The target is a putative pterin-4-alpha-carbinolamine dehydratase.

Target sequence: MASELAQKECIPCKGGVPPLKGKELSILLEKLGNGWKVIDEHHLEKEYTFPNFRQALDFTIRAGELAEAQFHHPDIYLAWGKVKLTIWTHKINGLTESDFVWAAKADQEREKL

Starting antibody Fv, numbered sequentially along each chain: VH: QVQLQESGPGLVKPSETLSLTCTVSGFSDDQYLLHWVRQAPGKGLEWLGVIAADEETKYNTPFTSRLTISVDTSKNQFSLKLSSVTAADTAVYYCARHDMEGNTHWGQGTLVTVSS VL: EIVLTQSPDFQSVTPKEKVTITCRASQSVFATLHWYQQKPDQSPKLLIKHASTLESGIPSRFSGSGSGTDFTLTINSLEAEDAATYYCQQKYSLRLTFGQGTKLEIK

All the structures and binding effects described here were predicted by a model, and none was measured in a laboratory.

The first design made the heavy-chain swaps A52P/G102N, and the predicted effect was strongly negative against the starting antibody, the initial baseline. Ala52 in CDR-H2 had rested on target Pro12, while Gly102 in CDR-H3 had no consistent contact. The variant could not be placed reliably on the target. Adding proline and removing glycine both restrict a backbone, so either loop may have been distorted.

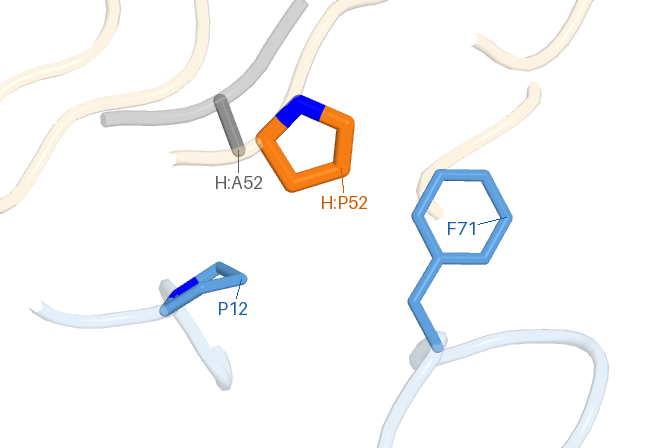
Heavy-chain A52P overlaid on the baseline pose near target Pro12 and Phe71, with the old side chain gray, the new one orange and target residues blue. These views use one predicted model apiece and draw its polar contacts as dashes; the discussion ignores those that don't recur across predictions.

Heavy-chain D29N with light-chain S93I also had a large negative predicted effect. Asp29 in CDR-H1 had made no lasting contact, and Ser93 in CDR-L3 had lain against target Ala69. A branched isoleucine might crowd that helical surface, but no dependable complex emerged to show which swap mattered.

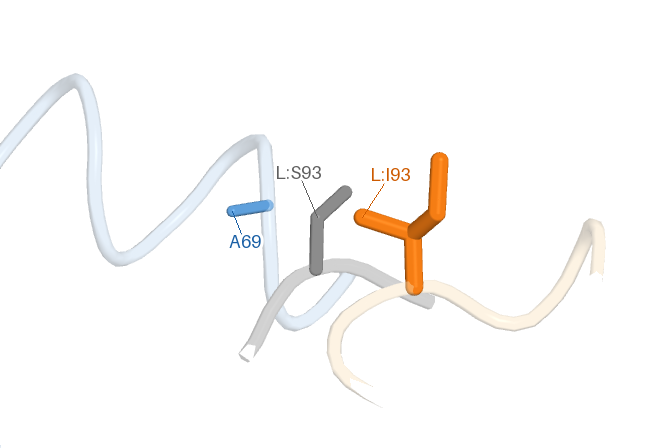
Light-chain S93I beside target Ala69.

For heavy-chain L33Y/A52P, the predicted effect was strongly negative. Leu33 in CDR-H1 and Ala52 had covered neighbouring nonpolar target residues, Ile11 and Pro12, and the new binding mode was uncertain. Both designs containing Pro52 had now fared badly, which cast suspicion on it without isolating it.

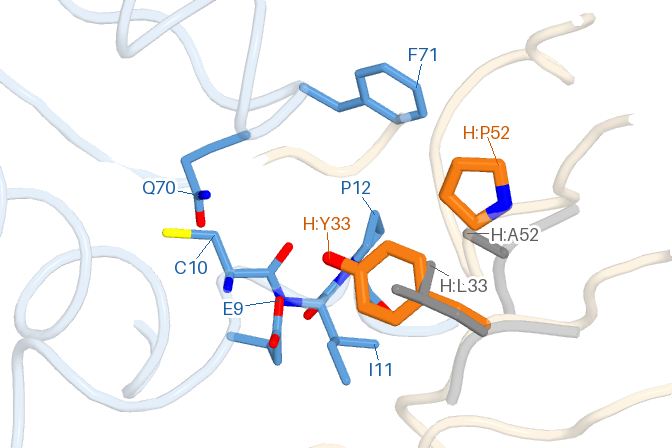
Heavy-chain L33Y/A52P overlaid on the baseline pose, near target Ile11, Pro12 and Phe71.

Pairing heavy-chain E101K with light-chain K91P gave a sharply negative predicted effect. Heavy-chain Glu101 had formed a salt bridge with target Lys8, and light-chain Lys91 another with target Glu9. Neither replacement could preserve its charge pair. That loss plausibly outweighed any relief of repulsion between heavy-chain Glu101 and target Glu97, although the model found no convincing arrangement.

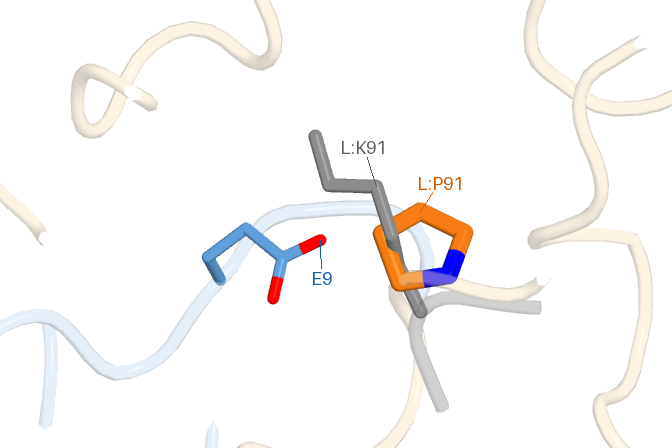
Light-chain K91P overlaid on the baseline pose beside target Glu9.

The predicted effect of heavy-chain A52W/A53E was negative. Tryptophan kept alanine's contact with target Pro12 and also reached Phe71, while Glu53 only grazed target Lys14. Elsewhere, heavy-chain Gln31 lost its hold on target Ile11 and Cys13, and heavy-chain Asp54 left Pro12. Extra bulk in CDR-H2 appeared to buy a local contact by displacing its neighbours.

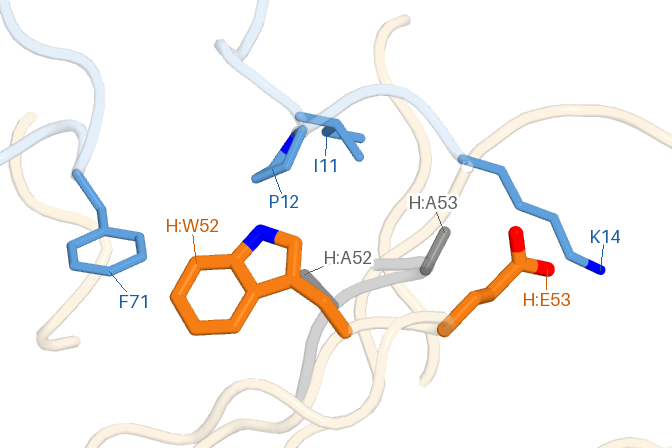
Heavy-chain A52W/A53E with target Ile11, Pro12, Lys14 and Phe71.

Next came heavy-chain D54V with light-chain H50D, and the predicted effect was strongly negative. Asp54 had touched target Pro12 and formed a salt bridge with target Lys91, while His50 had hydrogen-bonded to the backbone of target Gln7. Valine cannot pair with a charge, and aspartate cannot normally donate a side-chain hydrogen bond. Either loss could have mattered, but the new contacts were unresolved.

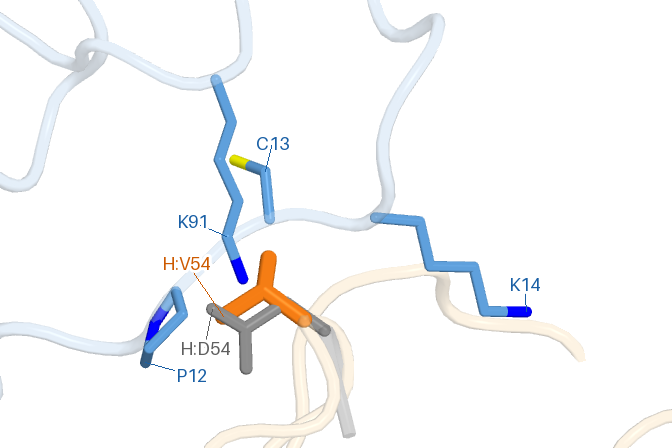
Heavy-chain D54V overlaid on the baseline pose near target Pro12, Lys14 and Lys91.

Heavy-chain D54Y combined with light-chain F30R/S93A had a negative predicted effect. Tyr54 still lay against target Pro12 and Lys91, but without the salt bridge. Arg30 traded phenylalanine's packing against target Gln108 and Glu109 for a salt bridge to Glu109, bringing its charge near the target's positive Arg62 and Lys112. Ala93 scarcely reached target Ala69, and light-chain Lys91 lost its bridge to target Glu9. Charge matching seemed poorer overall.

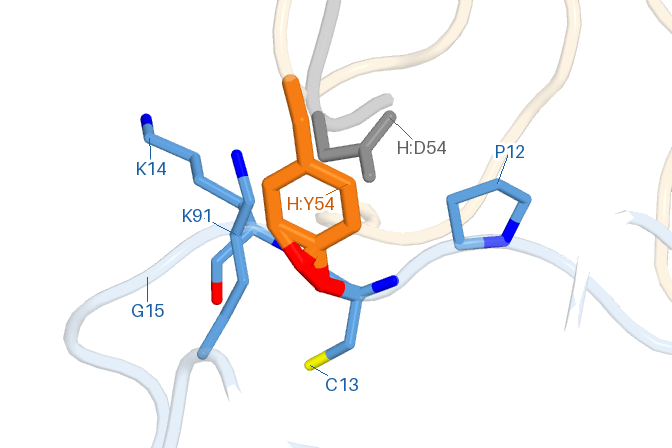
Heavy-chain D54Y with target Pro12, Lys14 and Lys91.

A large negative predicted effect followed heavy-chain Y32D/D54F/M100K. Tyr32 had only brushed the target, whereas Asp54 had paired with target Lys91 and Met100 had nestled against target Ile11 and Glu97. No trustworthy structure resulted. Removing a salt bridge while putting a charge beside nonpolar Ile11 offered a possible explanation.

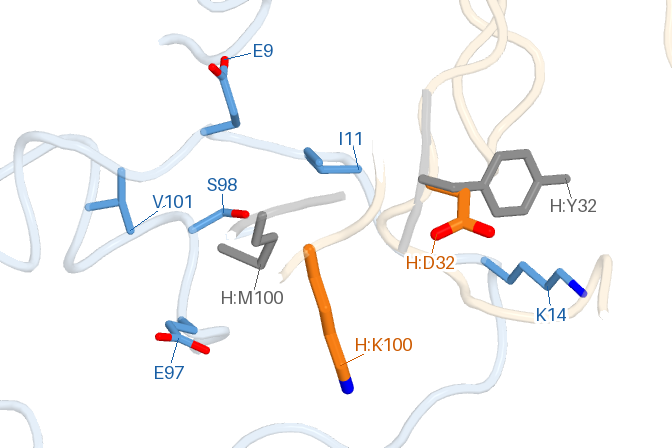
Heavy-chain Y32D/M100K overlaid on the baseline pose near target Ile11, Lys14 and Glu97.

With heavy-chain Q31Y/M100L, the predicted effect was strongly positive. Gln31 had touched target Cys13 and hydrogen-bonded to the Ile11 backbone. Tyrosine gave up that bond but lay across Cys13 and Val17, while Leu100 kept methionine's contacts with target Ile11 and Glu97. Heavy-chain Leu33 and Ala53 gained packing along the target loop from Pro12 to Lys14, although heavy-chain Glu101 lost its salt bridge. A closer fit to this largely nonpolar loop probably helped, but neither swap was tested alone. Both were carried forward as the new baseline.

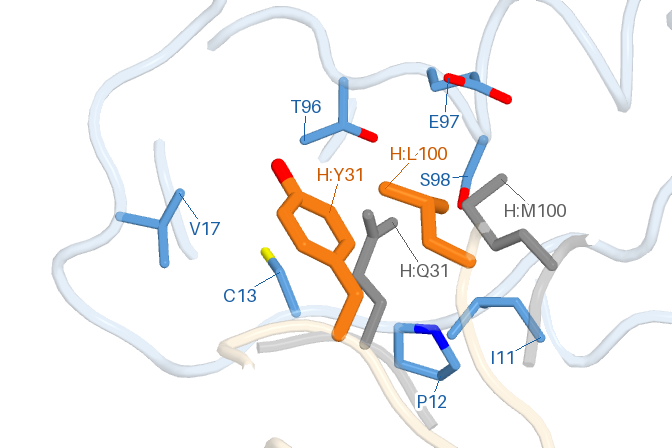
Heavy-chain Q31Y/M100L with target Ile11, Cys13, Val17 and Glu97.

Against that baseline, heavy-chain A53S/K58R had a negative predicted effect. Ser53 exchanged alanine's packing against target Cys13 and Lys14 for a hydrogen bond to the Pro12 backbone. Arg58 touched target Phe71 as lysine had. Heavy-chain Tyr31 shifted from target Val17 toward Ile11 and Pro12, and heavy-chain Leu33 lost Pro12, suggesting that the added bond did not repay the altered fit.

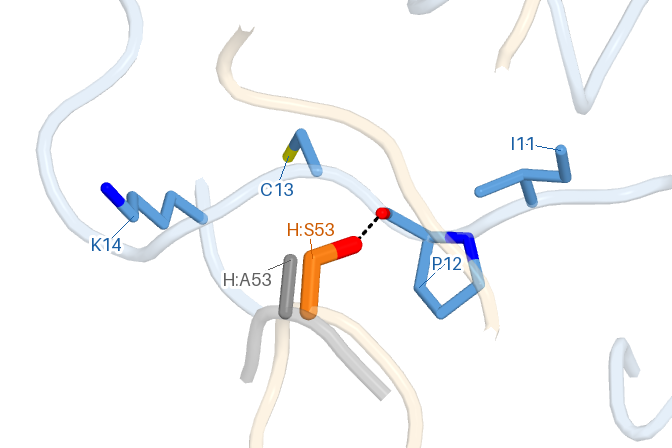
Heavy-chain A53S with target Pro12, Cys13 and Lys14.

The predicted effect was strongly negative for heavy-chain Y31D with light-chain F30N. Asp31 left target Cys13 and Val17, instead touching Ile11 and bonding to the Lys14 backbone. Asn30 replaced aromatic packing with hydrogen bonds to target Gln108 and Lys112. Heavy-chain Asp30 also lost its backbone bond to target Lys14. Small polar groups apparently made poor substitutes for broad rings, even with partners to bond to.

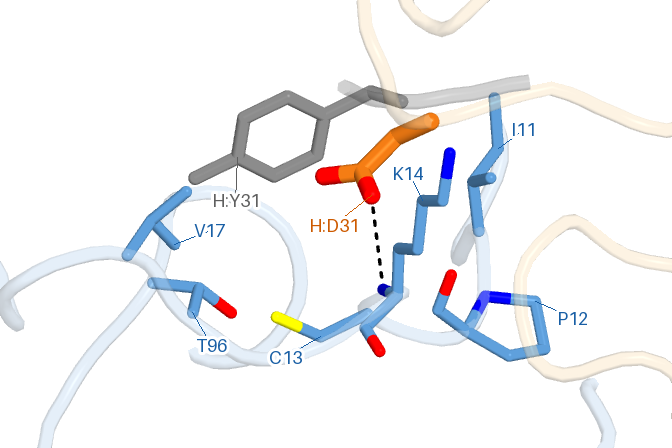
Heavy-chain Y31D with target Ile11, Cys13, Lys14 and Val17.

Heavy-chain L33Y/A53S/L100M produced a large negative predicted effect. In the baseline, Leu33 and Ala53 had covered the target loop from Ile11 to Lys14, and Leu100 had met target Ile11 and Glu97. The variant's placement was too uncertain for contacts to explain the result, although Ser53 had already appeared in an unfavorable design.

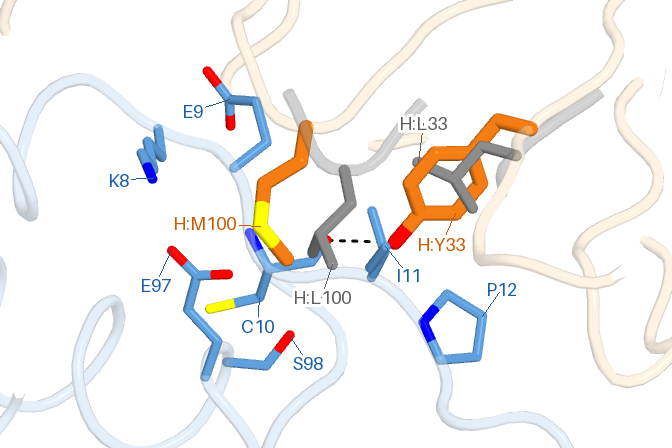
Heavy-chain L33Y/L100M with target Glu9, Ile11, Pro12 and Glu97.

When heavy-chain Y31L/L100F joined light-chain S93D, the predicted effect was strongly negative. Leu31 touched target Ile11 and Cys13 but not Val17. Phe100 added contacts with target Lys8 and Val101, and Asp93 stayed against target Ala69. However, heavy-chain Asp30 lost its backbone bond to target Lys14, and heavy-chain Leu33 and Ala53 lost some loop packing. The larger ring may have gained surface at the expense of the surrounding fit.

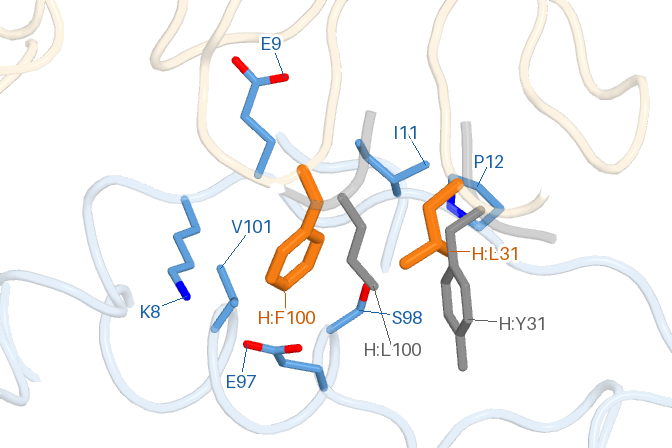
Heavy-chain Y31L/L100F with target Lys8, Ile11, Glu97 and Val101.

Heavy-chain Y31L/L33I plus light-chain Y92W likewise had a strongly negative predicted effect. Tyr92 had hydrogen-bonded to target Arg62 and Glu109 while resting on Leu66 and Ala69. Tryptophan is larger and lacks the hydroxyl, so it may have fitted poorly. The heavy-chain swaps also reshaped the surface facing target Ile11, Pro12, Cys13 and Val17, and no reliable complex was available to separate these possibilities.

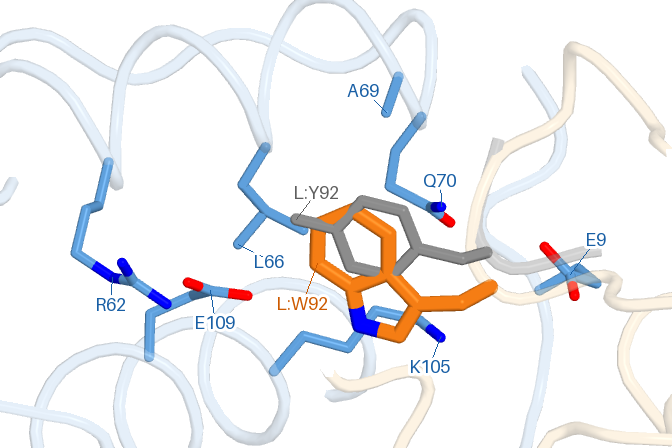
Light-chain Y92W with target Arg62, Leu66, Ala69 and Glu109.

For heavy-chain D30I with light-chain F30K/L94I, the predicted effect was large and negative. Ile30 kept the backbone bond to target Lys14 and added contact with Cys13, but gave up aspartate's salt bridge to Lys14. Lys30, like arginine earlier, paired with target Glu109 while approaching the like-charged Arg62 and Lys112. Ile94 retained target Ala69 and Phe71 but lost Glu9 and Gln70. Both repulsion and reduced packing could have contributed.

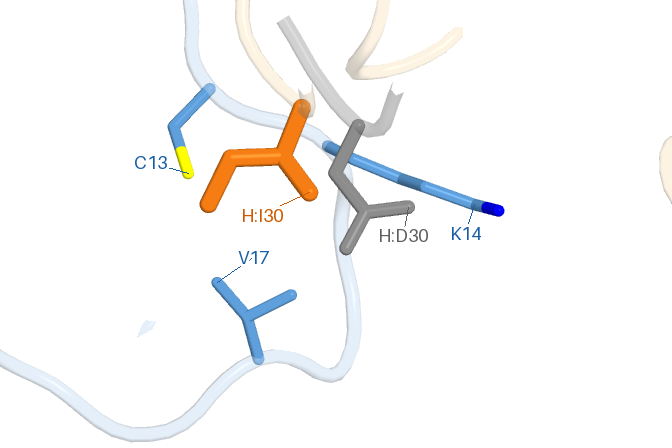
Heavy-chain D30I with target Cys13, Lys14 and Val17.

The heavy-chain swaps Y31V/A53E gave a strongly negative predicted effect. Tyr31 had spanned target Cys13 and Val17, with Ala53 tucked against Cys13 and Lys14. Valine was perhaps too short and glutamate too large or polar for those roles, though the model did not settle on a binding mode.

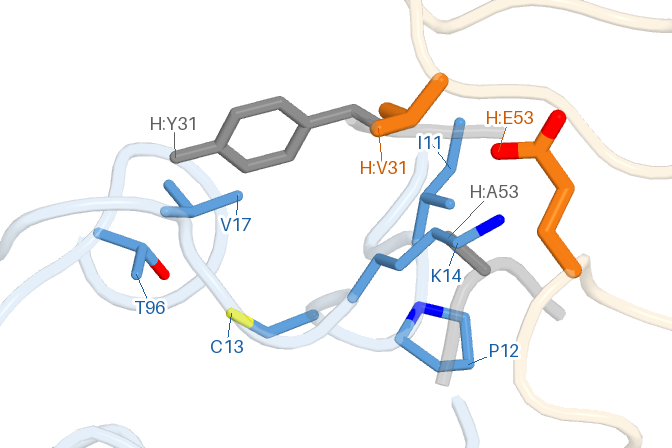
Heavy-chain Y31V/A53E with target Cys13, Lys14 and Val17.

Heavy-chain L33Y/L100M with light-chain L94R had a positive predicted effect and became the baseline. Tyr33 kept leucine's contacts with target Ile11 and Pro12. The restored Met100 left Ile11, lay against target Lys8, Glu97 and Ser98, and formed a backbone hydrogen bond with Glu9. Arg94 retained only target Phe71 among leucine's partners. Meanwhile, heavy-chain Tyr31 moved off target Val17 to touch Ile11 and Thr96 and bond to the Glu97 backbone, a rearrangement that may explain the gain. The same heavy-chain pair had fared badly alongside A53S and without light-chain L94R, so the accompanying swaps mattered.

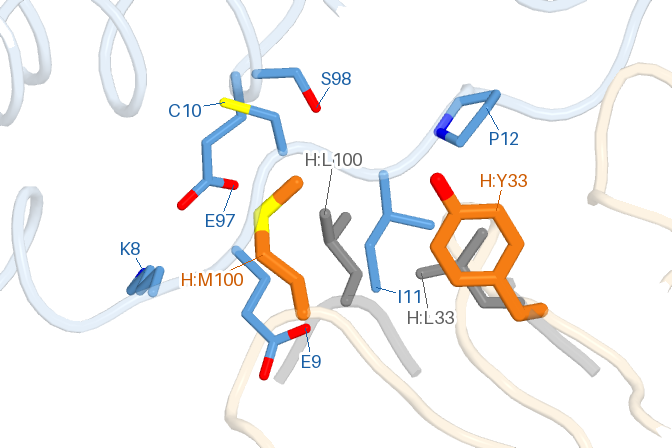
Heavy-chain L33Y/L100M with target Lys8, Glu9, Ile11, Pro12, Glu97 and Ser98.

This design was the best overall, with a confidently modelled interface and a strongly positive predicted effect relative to the start. It carried heavy-chain Q31Y/L33Y and light-chain L94R, with heavy-chain position 100 back at methionine.

Final sequence: VH: QVQLQESGPGLVKPSETLSLTCTVSGFSDDYYYLHWVRQAPGKGLEWLGVIAADEETKYNTPFTSRLTISVDTSKNQFSLKLSSVTAADTAVYYCARHDMEGNTHWGQGTLVTVSS VL: EIVLTQSPDFQSVTPKEKVTITCRASQSVFATLHWYQQKPDQSPKLLIKHASTLESGIPSRFSGSGSGTDFTLTINSLEAEDAATYYCQQKYSRRLTFGQGTKLEIK

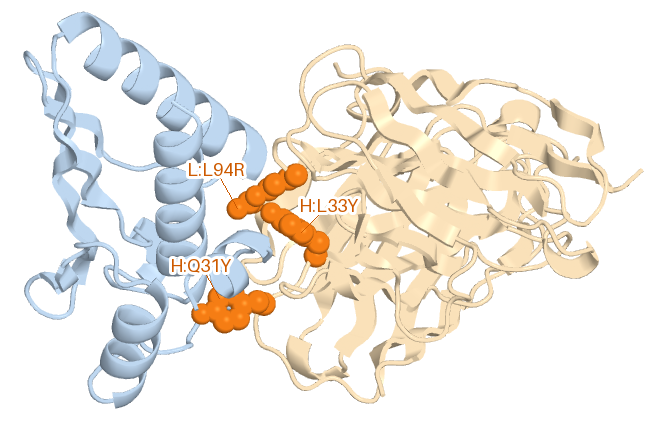
The final complex, with the target pale blue, the binder pale orange and side chains that differ from the start as orange spheres.

Taken together, the predictions favored a heavy chain fitted closely to the target loop from Ile11 to Lys14. That meant tyrosines at heavy-chain positions 31 and 33, small alanines at 52 and 53, and a backbone bond from Asp30 to target Lys14. Heavy-chain position 100 suited methionine or leucine, depending on context. Around this core, the favored charges were complementary: heavy-chain Asp54 and Glu56 faced target Lys91, heavy-chain Glu101 faced target Lys8, and light-chain Lys91 faced target Glu9. Aromatic light-chain Phe30 and Tyr92 covered the target helix around Ala69, with light-chain Ser93 bonding to its backbone and light-chain Arg94 resting on target Phe71.

The predictions disfavored designs that replaced heavy-chain Tyr31 with smaller residues, altered heavy-chain Ala52 or Ala53, removed the charge of heavy-chain Asp54 or light-chain Lys91, or made light-chain position 30 polar or positive. Because swaps always came in groups, these preferences remained inferences. A new hydrogen bond or a bulkier side chain seldom paid off when the fit along the target loop suffered.